Minibinder variants against a Paenibacillus DUF309 domain-containing protein

Target sequence: MYNHDYVRYLIEFHVTRDWFECHEIMEEMWKAETDANKRALWLSLVRIAVGLYHERRGNSKGALKMLTLVQSDAKDLDWCSIGLDKEKLFVQIKQRVEKVKKDAEQSIQSNHVEVFEVMNLPISDESLLEQCKAQCLSESLDWKLDPPIWSEDLIHRHSLRDRSEVIAARHAAMQQRQQ

Starting binder sequence: GMSPEEKRRHPARKARIYPEAEPLMAERVARVEEALAAEGGNSEARYEELAAEADAEFRRRLRDIVRRHDDEGDLSDEQVEQDVFFLAMLHYQL

Predicted starting complex, target first:
């Protein structure tokens, strides 16, 4: 069975799209990890989440920096050991880097509005997917990959001073959207 | 909502750190630009030297922020550097 906090990371990544929370979870996992290979995988997952966090906030340079570090440092890691398809993942990251570059260039052209698209990690292990679904059910959430309604608190979470009320409101809103 | 007293008793350490860390992004850029202009220079190598110096100050100030919010006073130097590493990642400068 997969680590409970890794499953929480995947739920926040795919259901809530709270990539700031993903970074919080995985930072703690990285700090607690003693296996060098797993630690490198956790750091890469922090970078992917932080990259998307930067992109959604309009920081293309921050997004590119994080995603290209994953390409340079992590392409040869054992992604299969954490239930992810390495080949699909790195195709997606390459495509995302090119999309972010293109969006940044077109934004400079002044008559183009960037459209943010969610990213879904390529879960290849059925037992991992089943564990994600079971944990969602225990929290009264559904494993639905639809994007949530974006809010200022979700987009700019590192700037907020008191997050407890925001977190509670986010969870209530997610439950309503998921029926 | 929470009462005003409950809100004063629920500060998250990270919630206090993040807003203090964010303005450092613009300050680093301004420092590099001011220093380069003061020298009359425009070389790429000199820009990179000044940027590296500004990054060192940025990291020192992040470290000071982390230590000011260590309420229990029990973070090791290594734990502080780990916090700085992830803060720099979250607040990467343009």
């Amino acid at each position: 069975m997969y680590n409970h906090d890794y499953v929480r990371y995947l739920i926040e990544f795919h259901v809530t799209r709270d990539w700031f929370e993903c970074h919080e979870i995985m930072e703690e996992m990285w700090k607690a990890e003693t296996d060098a290979n797993k630690r490198a995988l956790w750091l890469s997952l922090v970078r992917i989440a932080v990259g998307l966090y930067h992109e959604r906030r309009g920081n293309s340079k921050g997004a590119l920096k994080m995603l290209t570090l994953v390409q340079s440092d992590a392409k040869d890691l054992d992604w299969c050991s954490i239930g992810l398809d390495k080949e699909k993942l790195f195709v997606q990251i390459k495509q995302r880097v090119e999309k972010v570059k293109k969006d940044a260039e077109q934004s400079i052209q002044s008559n183009h509005v960037e459209v943010f698209e969610v990213m879904n990690l390529p879960i290849s292990d059925e037992s991992l997917l089943e564990q994600c679904k079971a944990q969602c059910l225990s929290e009264s959430l559904d494993w639905k990959l639809d994007p949530p309604i974006w809010s200022e608190d979700l987009i700019h979470r590192h700037s907020l001073r008191d997050r407890s009320e925001v977190i509670a409101a986010r969870h209530a809103a997610m439950q309503q959207r998921q029926q | 909502g929470m009462s005003p007293e409950e809100k004063r008793r629920h500060p998250a350490r990270k919630a206090r750190i993040y807003p203090e860390a964010e303005p450092l992004m613009a300050e680093r850029v301004a420092r590099v630009e001011e220093a380069l202009a003061a020298e009359g220079g425009n070389s790429e190598a000199r820009y990179e030297e000044l940027a590296a110096e500004a990054d060192a100050e940025f990291r020192r100030r992040l470290r000071d922020i982390v230590r000011r919010h260590d309420d229990e006073g029990d973070l090791s130097d290594e734990q502080v550097e780990q916090d700085v590493f992830f803060l720099a990642m979250l607040h990467y400068q343009l």

All structures and changes in binding described here came from prediction, not measurement.

1. The first variant combined P19S in binder helix 1 with D83H in helix 3, and predicted binding stayed level with the starting template. S19 gave up proline's light contact with target H158 and S159. H83 removed a negative charge near target E27 but also lost the salt bridge to target K31, changes that may have offset each other. Neither edit was kept.

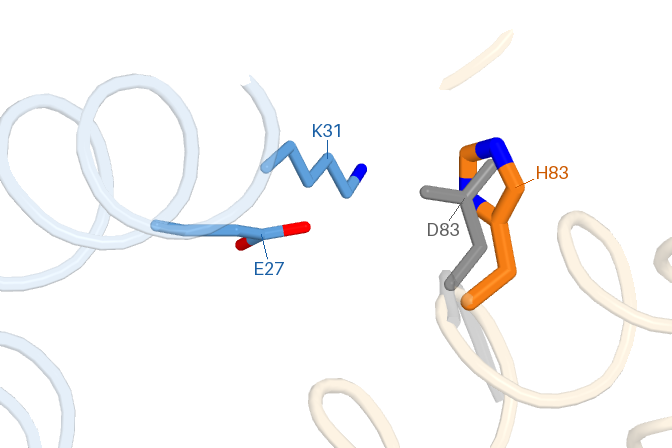
D83H beside target E27 and K31, with the old side chain in gray, the new one in orange and target residues in blue. Throughout, dashed lines are the polar contacts of just the one model drawn; the description keeps to bonds found in a majority of the models.

2. With M89W and H91T, both in helix 3, predicted affinity fell. M89 had rested against target V46, R47, V50 and M66; tryptophan reached target L43 but left V50. T91 lost histidine's packing against target H158. Either an awkward fit of the bulky indole or the loss at position 91 could have been responsible, and the template stood.

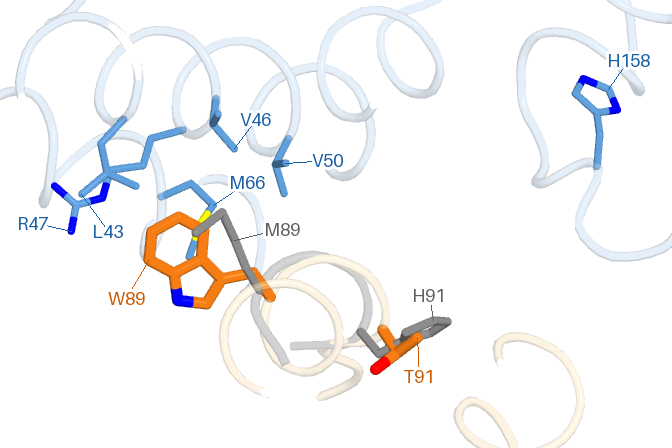
M89W and H91T with target L43, V46, R47, V50, M66 and H158.

3. M2H, in the binder's N-terminal loop, made little difference to predicted binding. Methionine had no lasting contact with the target, and histidine only grazed target E28 and K31. Elsewhere, binder E22 lost its links to target R57 and S159 at no evident net cost. The edit was dropped.

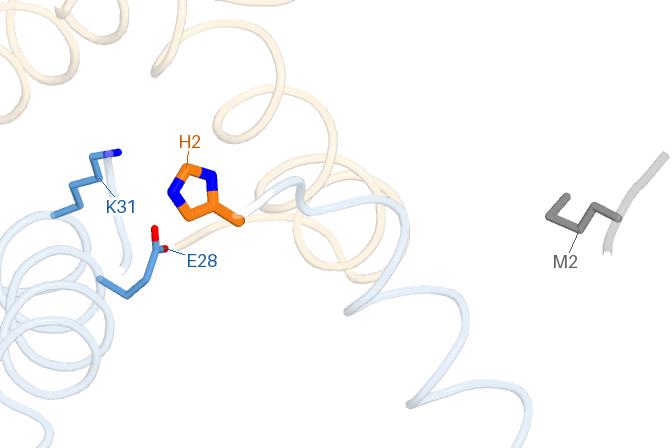
M2H near target E28 and K31, with the old binder superimposed on the new pose.

4. Pairing P19Y in helix 1 with F86Q in helix 3 made predicted binding far weaker. In the template, P19 only brushed target H158 and S159, whereas F86 lay against target E27, W30 and V46. The variant could not be placed reliably on the target. A polar amide on that largely hydrophobic patch seemed the likelier cause, though the pair did not separate the effects. Both edits were discarded.

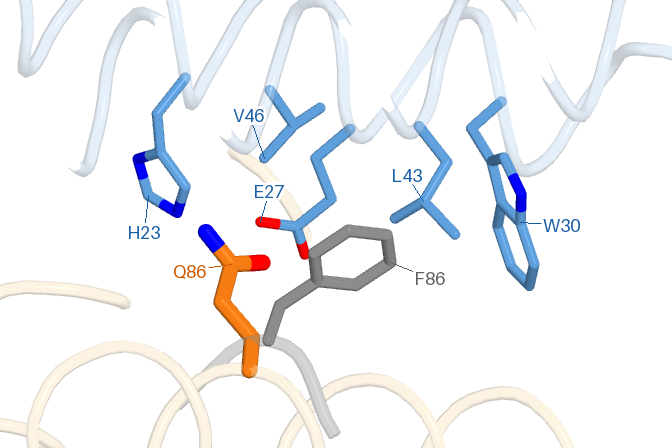
F86Q overlaid on the template's pose, with target H23, E27, W30, L43 and V46.

5. Predicted affinity held steady with D83A in helix 3. Alanine made no persistent target contact, shedding both the unfavorable approach to target E27 and the salt bridge to target K31. As with histidine here, the result suggested that aspartate's attraction and repulsion roughly cancelled. D83 stayed.

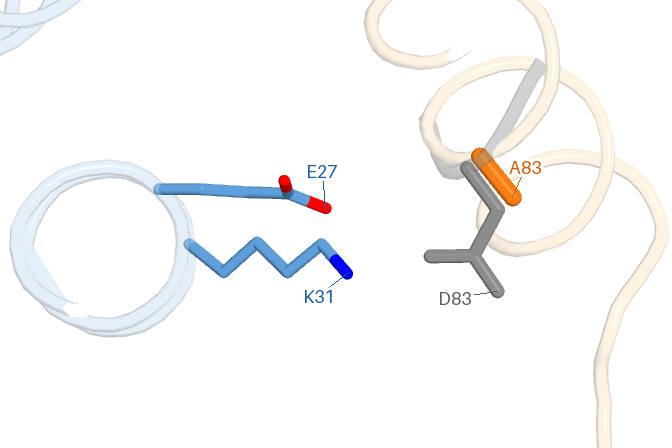
D83A with target E27 and K31.

6. F86H alone was predicted to diminish binding sharply. No dependable pose remained to show what became of the packing against target E27, W30 and V46. Histidine is aromatic but smaller and more polar than phenylalanine, so this helix 3 site appeared to need hydrophobic bulk, a reading that also fit F86Q. The template kept F86.

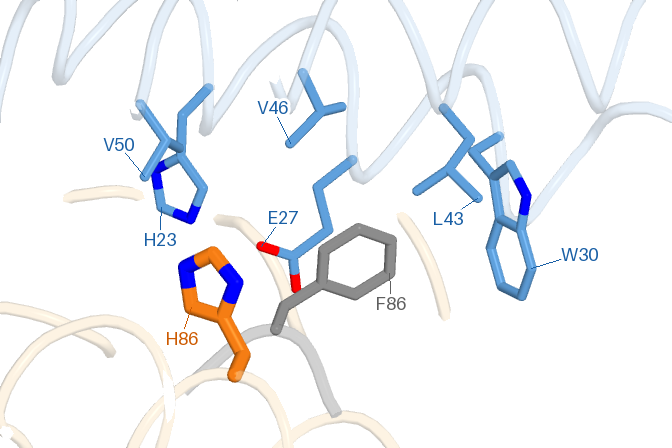
F86H overlaid on the template's pose, with target H23, E27, W30, L43, V46 and V50.

7. With P11R in helix 1, predicted binding was far stronger. Proline had made no stable target contact, while arginine formed salt bridges with target E21, E24 and E28 and lay along the latter two. The pose shifted: binder K7 paired with target D5 and packed against E28, and binder M2 met target K31, while binder Y18 left target H158. A long, positive side chain probably suited this acidic helix face, and removing proline may also have steadied the binder's helix. This variant became the template.

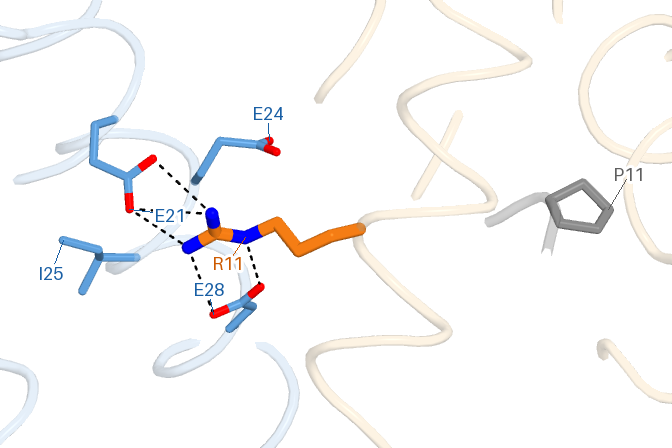
P11R with target E21, E24, I25 and E28, the old binder superimposed on the new pose.

8. N42G in a binder loop and D55E in helix 2 together left predicted affinity about where it was. Neither position engaged the target before or after, so the more flexible loop residue and the longer acid had no direct partner to affect. Neither was carried forward.

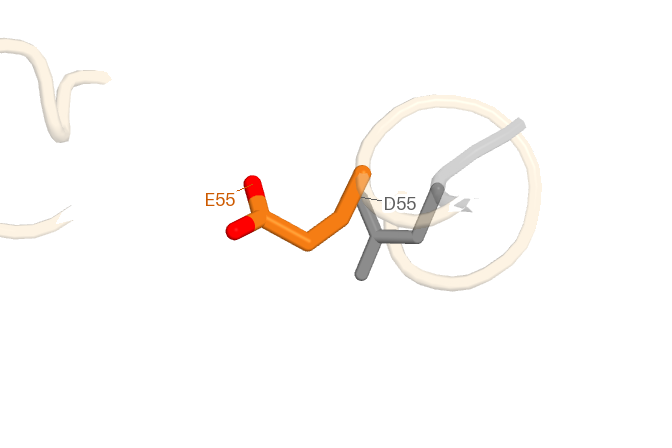
D55E with the old binder superimposed on the new pose and no target residue near enough to draw.

9. Tried by itself, D55E produced no appreciable change in predicted binding. Both acids stayed clear of the target. Binder H10 lost its packing against target E27, apparently with little consequence, and the template was retained.

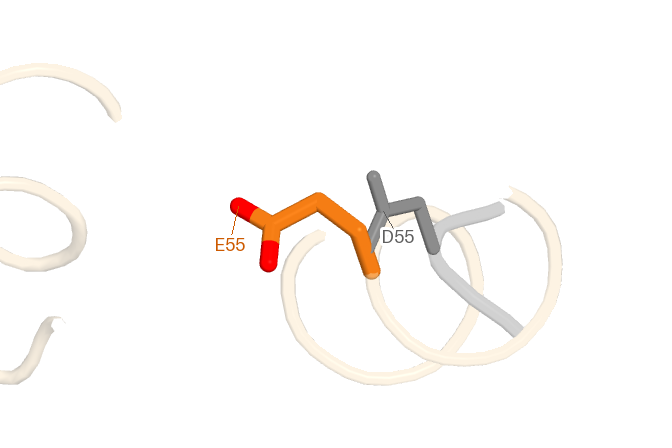
D55E as a single edit, with the old binder superimposed on the new pose and no target residue in drawing range.

10. The combination of M2L in the N-terminal loop and R11Y in helix 1 was predicted to diminish binding. M2 had packed against target E28 and K31, but leucine only skimmed E28. Tyrosine lost arginine's salt bridges to target E21, E24 and E28, and binder K7 and H10 lost contacts too. Removing the positive charge from the acidic patch was the most plausible cause, although M2L could have contributed. Both were rejected.

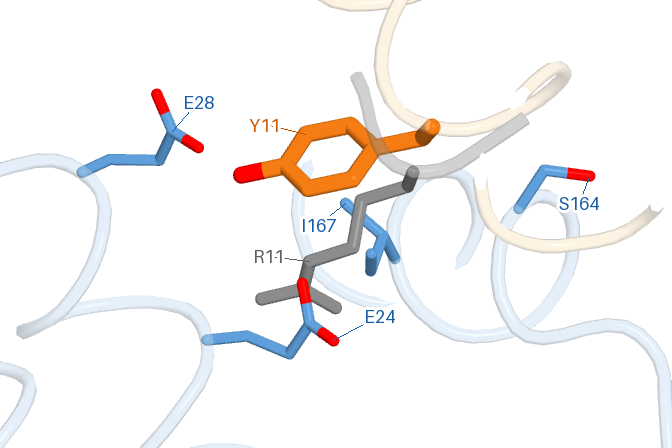
R11Y with target E24, E28, S164 and I167, the old binder superimposed on the new pose.

11. When E22D and R28L were made together in helix 1, predicted affinity rose. The shorter D22 lost a marginal contact with target R57, and binder position 28 had no regular target partner as either arginine or leucine. Elsewhere, binder H10 gained a hydrogen bond to target E27, and binder R13 no longer sat near the like charge of target K31, though M2 also lost its packing there. These indirect changes may have helped, but the edited residues' own contacts did not explain the result. Both edits entered the template.

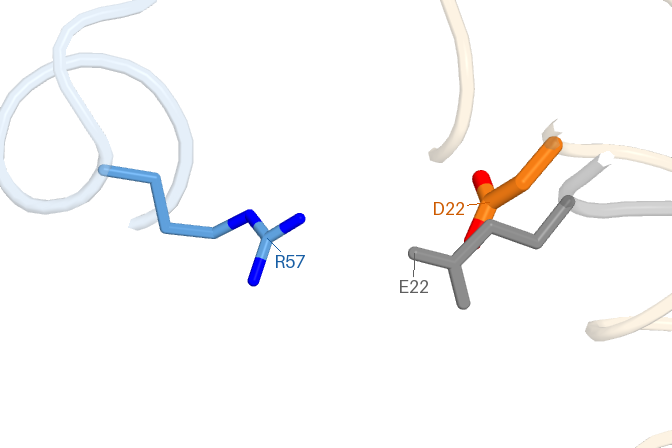
E22D with target R57.

12. Q93V, in the binder's C-terminal loop, gave weaker predicted binding. Glutamine had lightly touched target N59 and K61; valine packed against N59, and binder M89 gained contact with target V46. The added packing did not account for the decline, though a branched, nonpolar side chain may have suited this polar edge poorly. Q93 was retained.

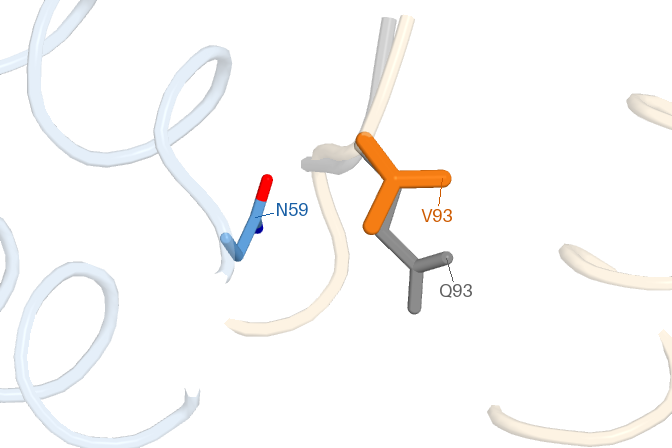
Q93V with target N59.

13. With H10K and Y18V, both in helix 1, predicted affinity fell steeply. H10 had hydrogen-bonded to target E27 and K31, and Y18 had leaned on target F20, but the variant yielded no trustworthy arrangement of the complex. Lysine might have been repelled by K31, and valine might have been too short to cover F20. The effects could not be separated, and neither edit was kept.

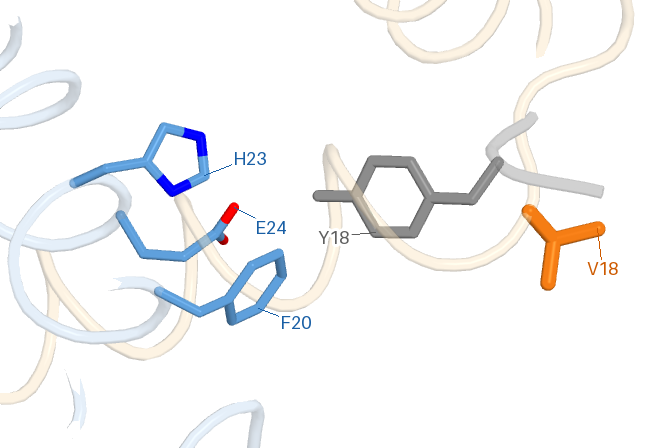
Y18V overlaid on the template's pose, with target F20, H23 and E24.

14. M89A in helix 3 and L94F at the C-terminus left predicted binding essentially unchanged. Alanine lost methionine's contacts with target R47 and V50 but preserved the packing against target M66 and the backbone hydrogen bond to target H54. F94, like leucine, scarcely reached target K61. Much of the M89 side chain therefore seemed dispensable, at least in this pairing. The template stayed as it was.

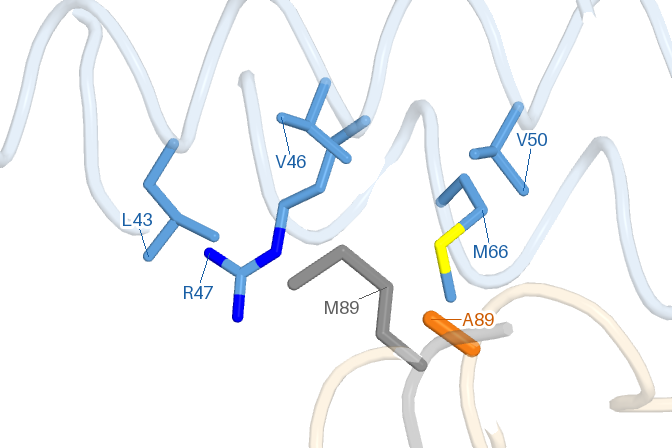
M89A with target L43, V46, R47, V50 and M66.

15. A variant carrying M2L in the N-terminal loop and Y18I in helix 1 roughly matched the template in predicted affinity. L2 still lay against target E28 and I18 against target F20, while binder K14 and the L90 backbone gained hydrogen bonds to target H23 and H54, respectively. A sizeable aliphatic group could apparently stand in for the ring at position 18. Tolerance of M2L here also pointed toward R11Y as the trouble in variant 10. The edits were not adopted.

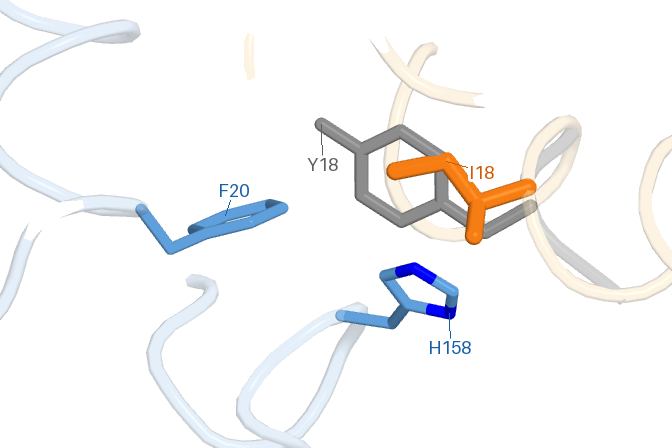
Y18I with target F20 and H158, the old binder superimposed on the new pose.

16. F86M in helix 3 and Y92D in the following loop had little net effect on predicted binding. Methionine maintained the packing against target E27, W30 and V46, suggesting that hydrophobicity mattered more there than aromaticity. D92 kept the backbone hydrogen bond to target N59 and the packing against target K65, adding a salt bridge to that lysine. Binder M89, however, slipped off target R47 and V50, so gains may have masked losses. The template was unchanged.

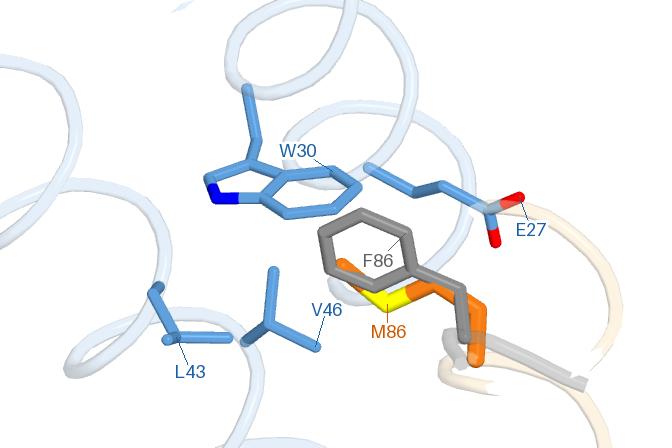
F86M with target E27, W30, L43 and V46.

17. Predicted affinity hardly moved with G1I at the binder's N-terminus. Isoleucine, like glycine, made only glancing contact with target A32, so the added hydrophobic bulk apparently found nowhere to settle. G1 stayed.

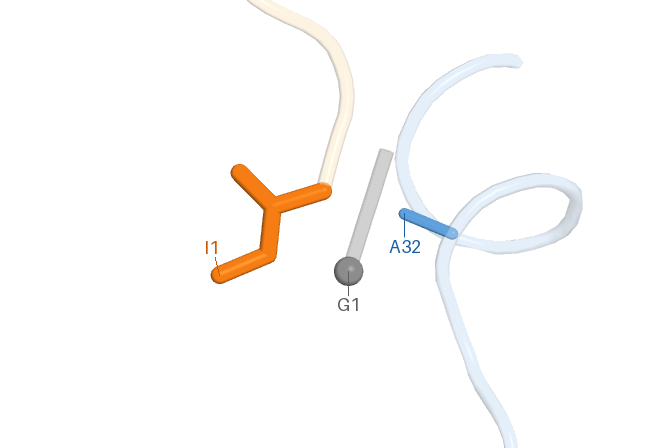
G1I with target A32.

18. A15H in helix 1 was predicted neither to boost nor to diminish binding noticeably. Alanine had no consistent target contact, whereas histidine hydrogen-bonded to target E24, and binder H10 and K14 gained packing against target K31 and E27, respectively. Since binder R11 and K14 already engaged E24 in the template, another partner may have added little. The edit was left out.

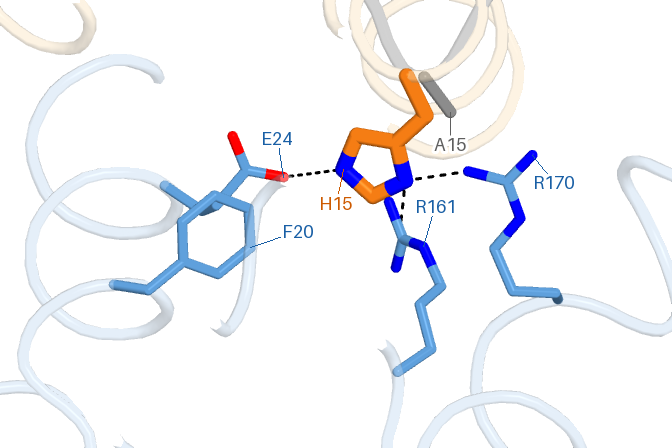
A15H with target F20, E24, R161 and R170, the old binder superimposed on the new pose.

The best design overall was variant 11, which carried P11R, E22D and R28L. Its predicted binding was far stronger than that of the starting binder, and its interface was modelled with confidence.

Final binder sequence: GMSPEEKRRHRARKARIYPEADPLMAELVARVEEALAAEGGNSEARYEELAAEADAEFRRRLRDIVRRHDDEGDLSDEQVEQDVFFLAMLHYQL

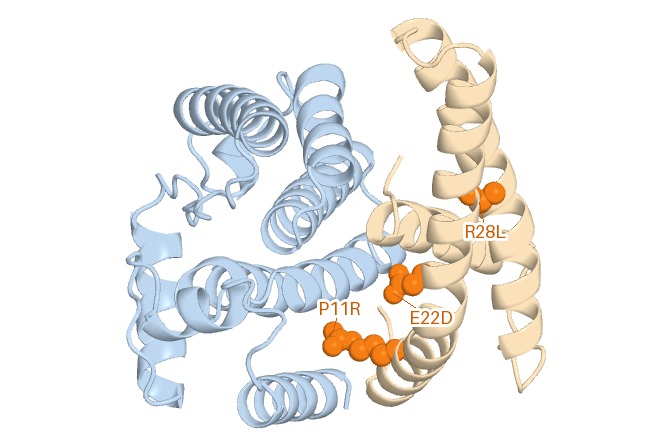
The whole final complex, with the target in pale blue, the binder in pale orange and side chains that differ from the start as orange spheres.

The predictions favored positive charge on binder helix 1, facing the target's acidic surface. The clearest case was arginine at position 11, which reached target E21, E24 and E28. Alongside it, K7 paired with target D5 and K14 with target E24 and E27, although neither lysine was varied. H10 supplied hydrogen bonds to target E27 and K31, and position 18 covered target F20 as either tyrosine or isoleucine. D22 and L28 were favored as a pair, for reasons that remained unclear.

On helix 3, the predictions favored a substantial hydrophobic side chain at position 86 against target W30 and V46: phenylalanine, or methionine when accompanied by Y92D. The unvaried Q82, F85 and L90 extended this surface, with Q82 on target W30, F85 on target L43, and L90 on target F20, H23 and Y53. Positions 89 and 92 made backbone hydrogen bonds to target H54 and N59 and accepted smaller side chains in the pairs tried.

The predictions argued against polar residues at position 86, proline at 11 and valine at 93, and against the combinations M2L with R11Y, H10K with Y18V, and M89W with H91T. Single edits at the binder's N-terminal tip or at positions 15, 55 and 83 offered no clear gain in predicted affinity, even when they added a contact.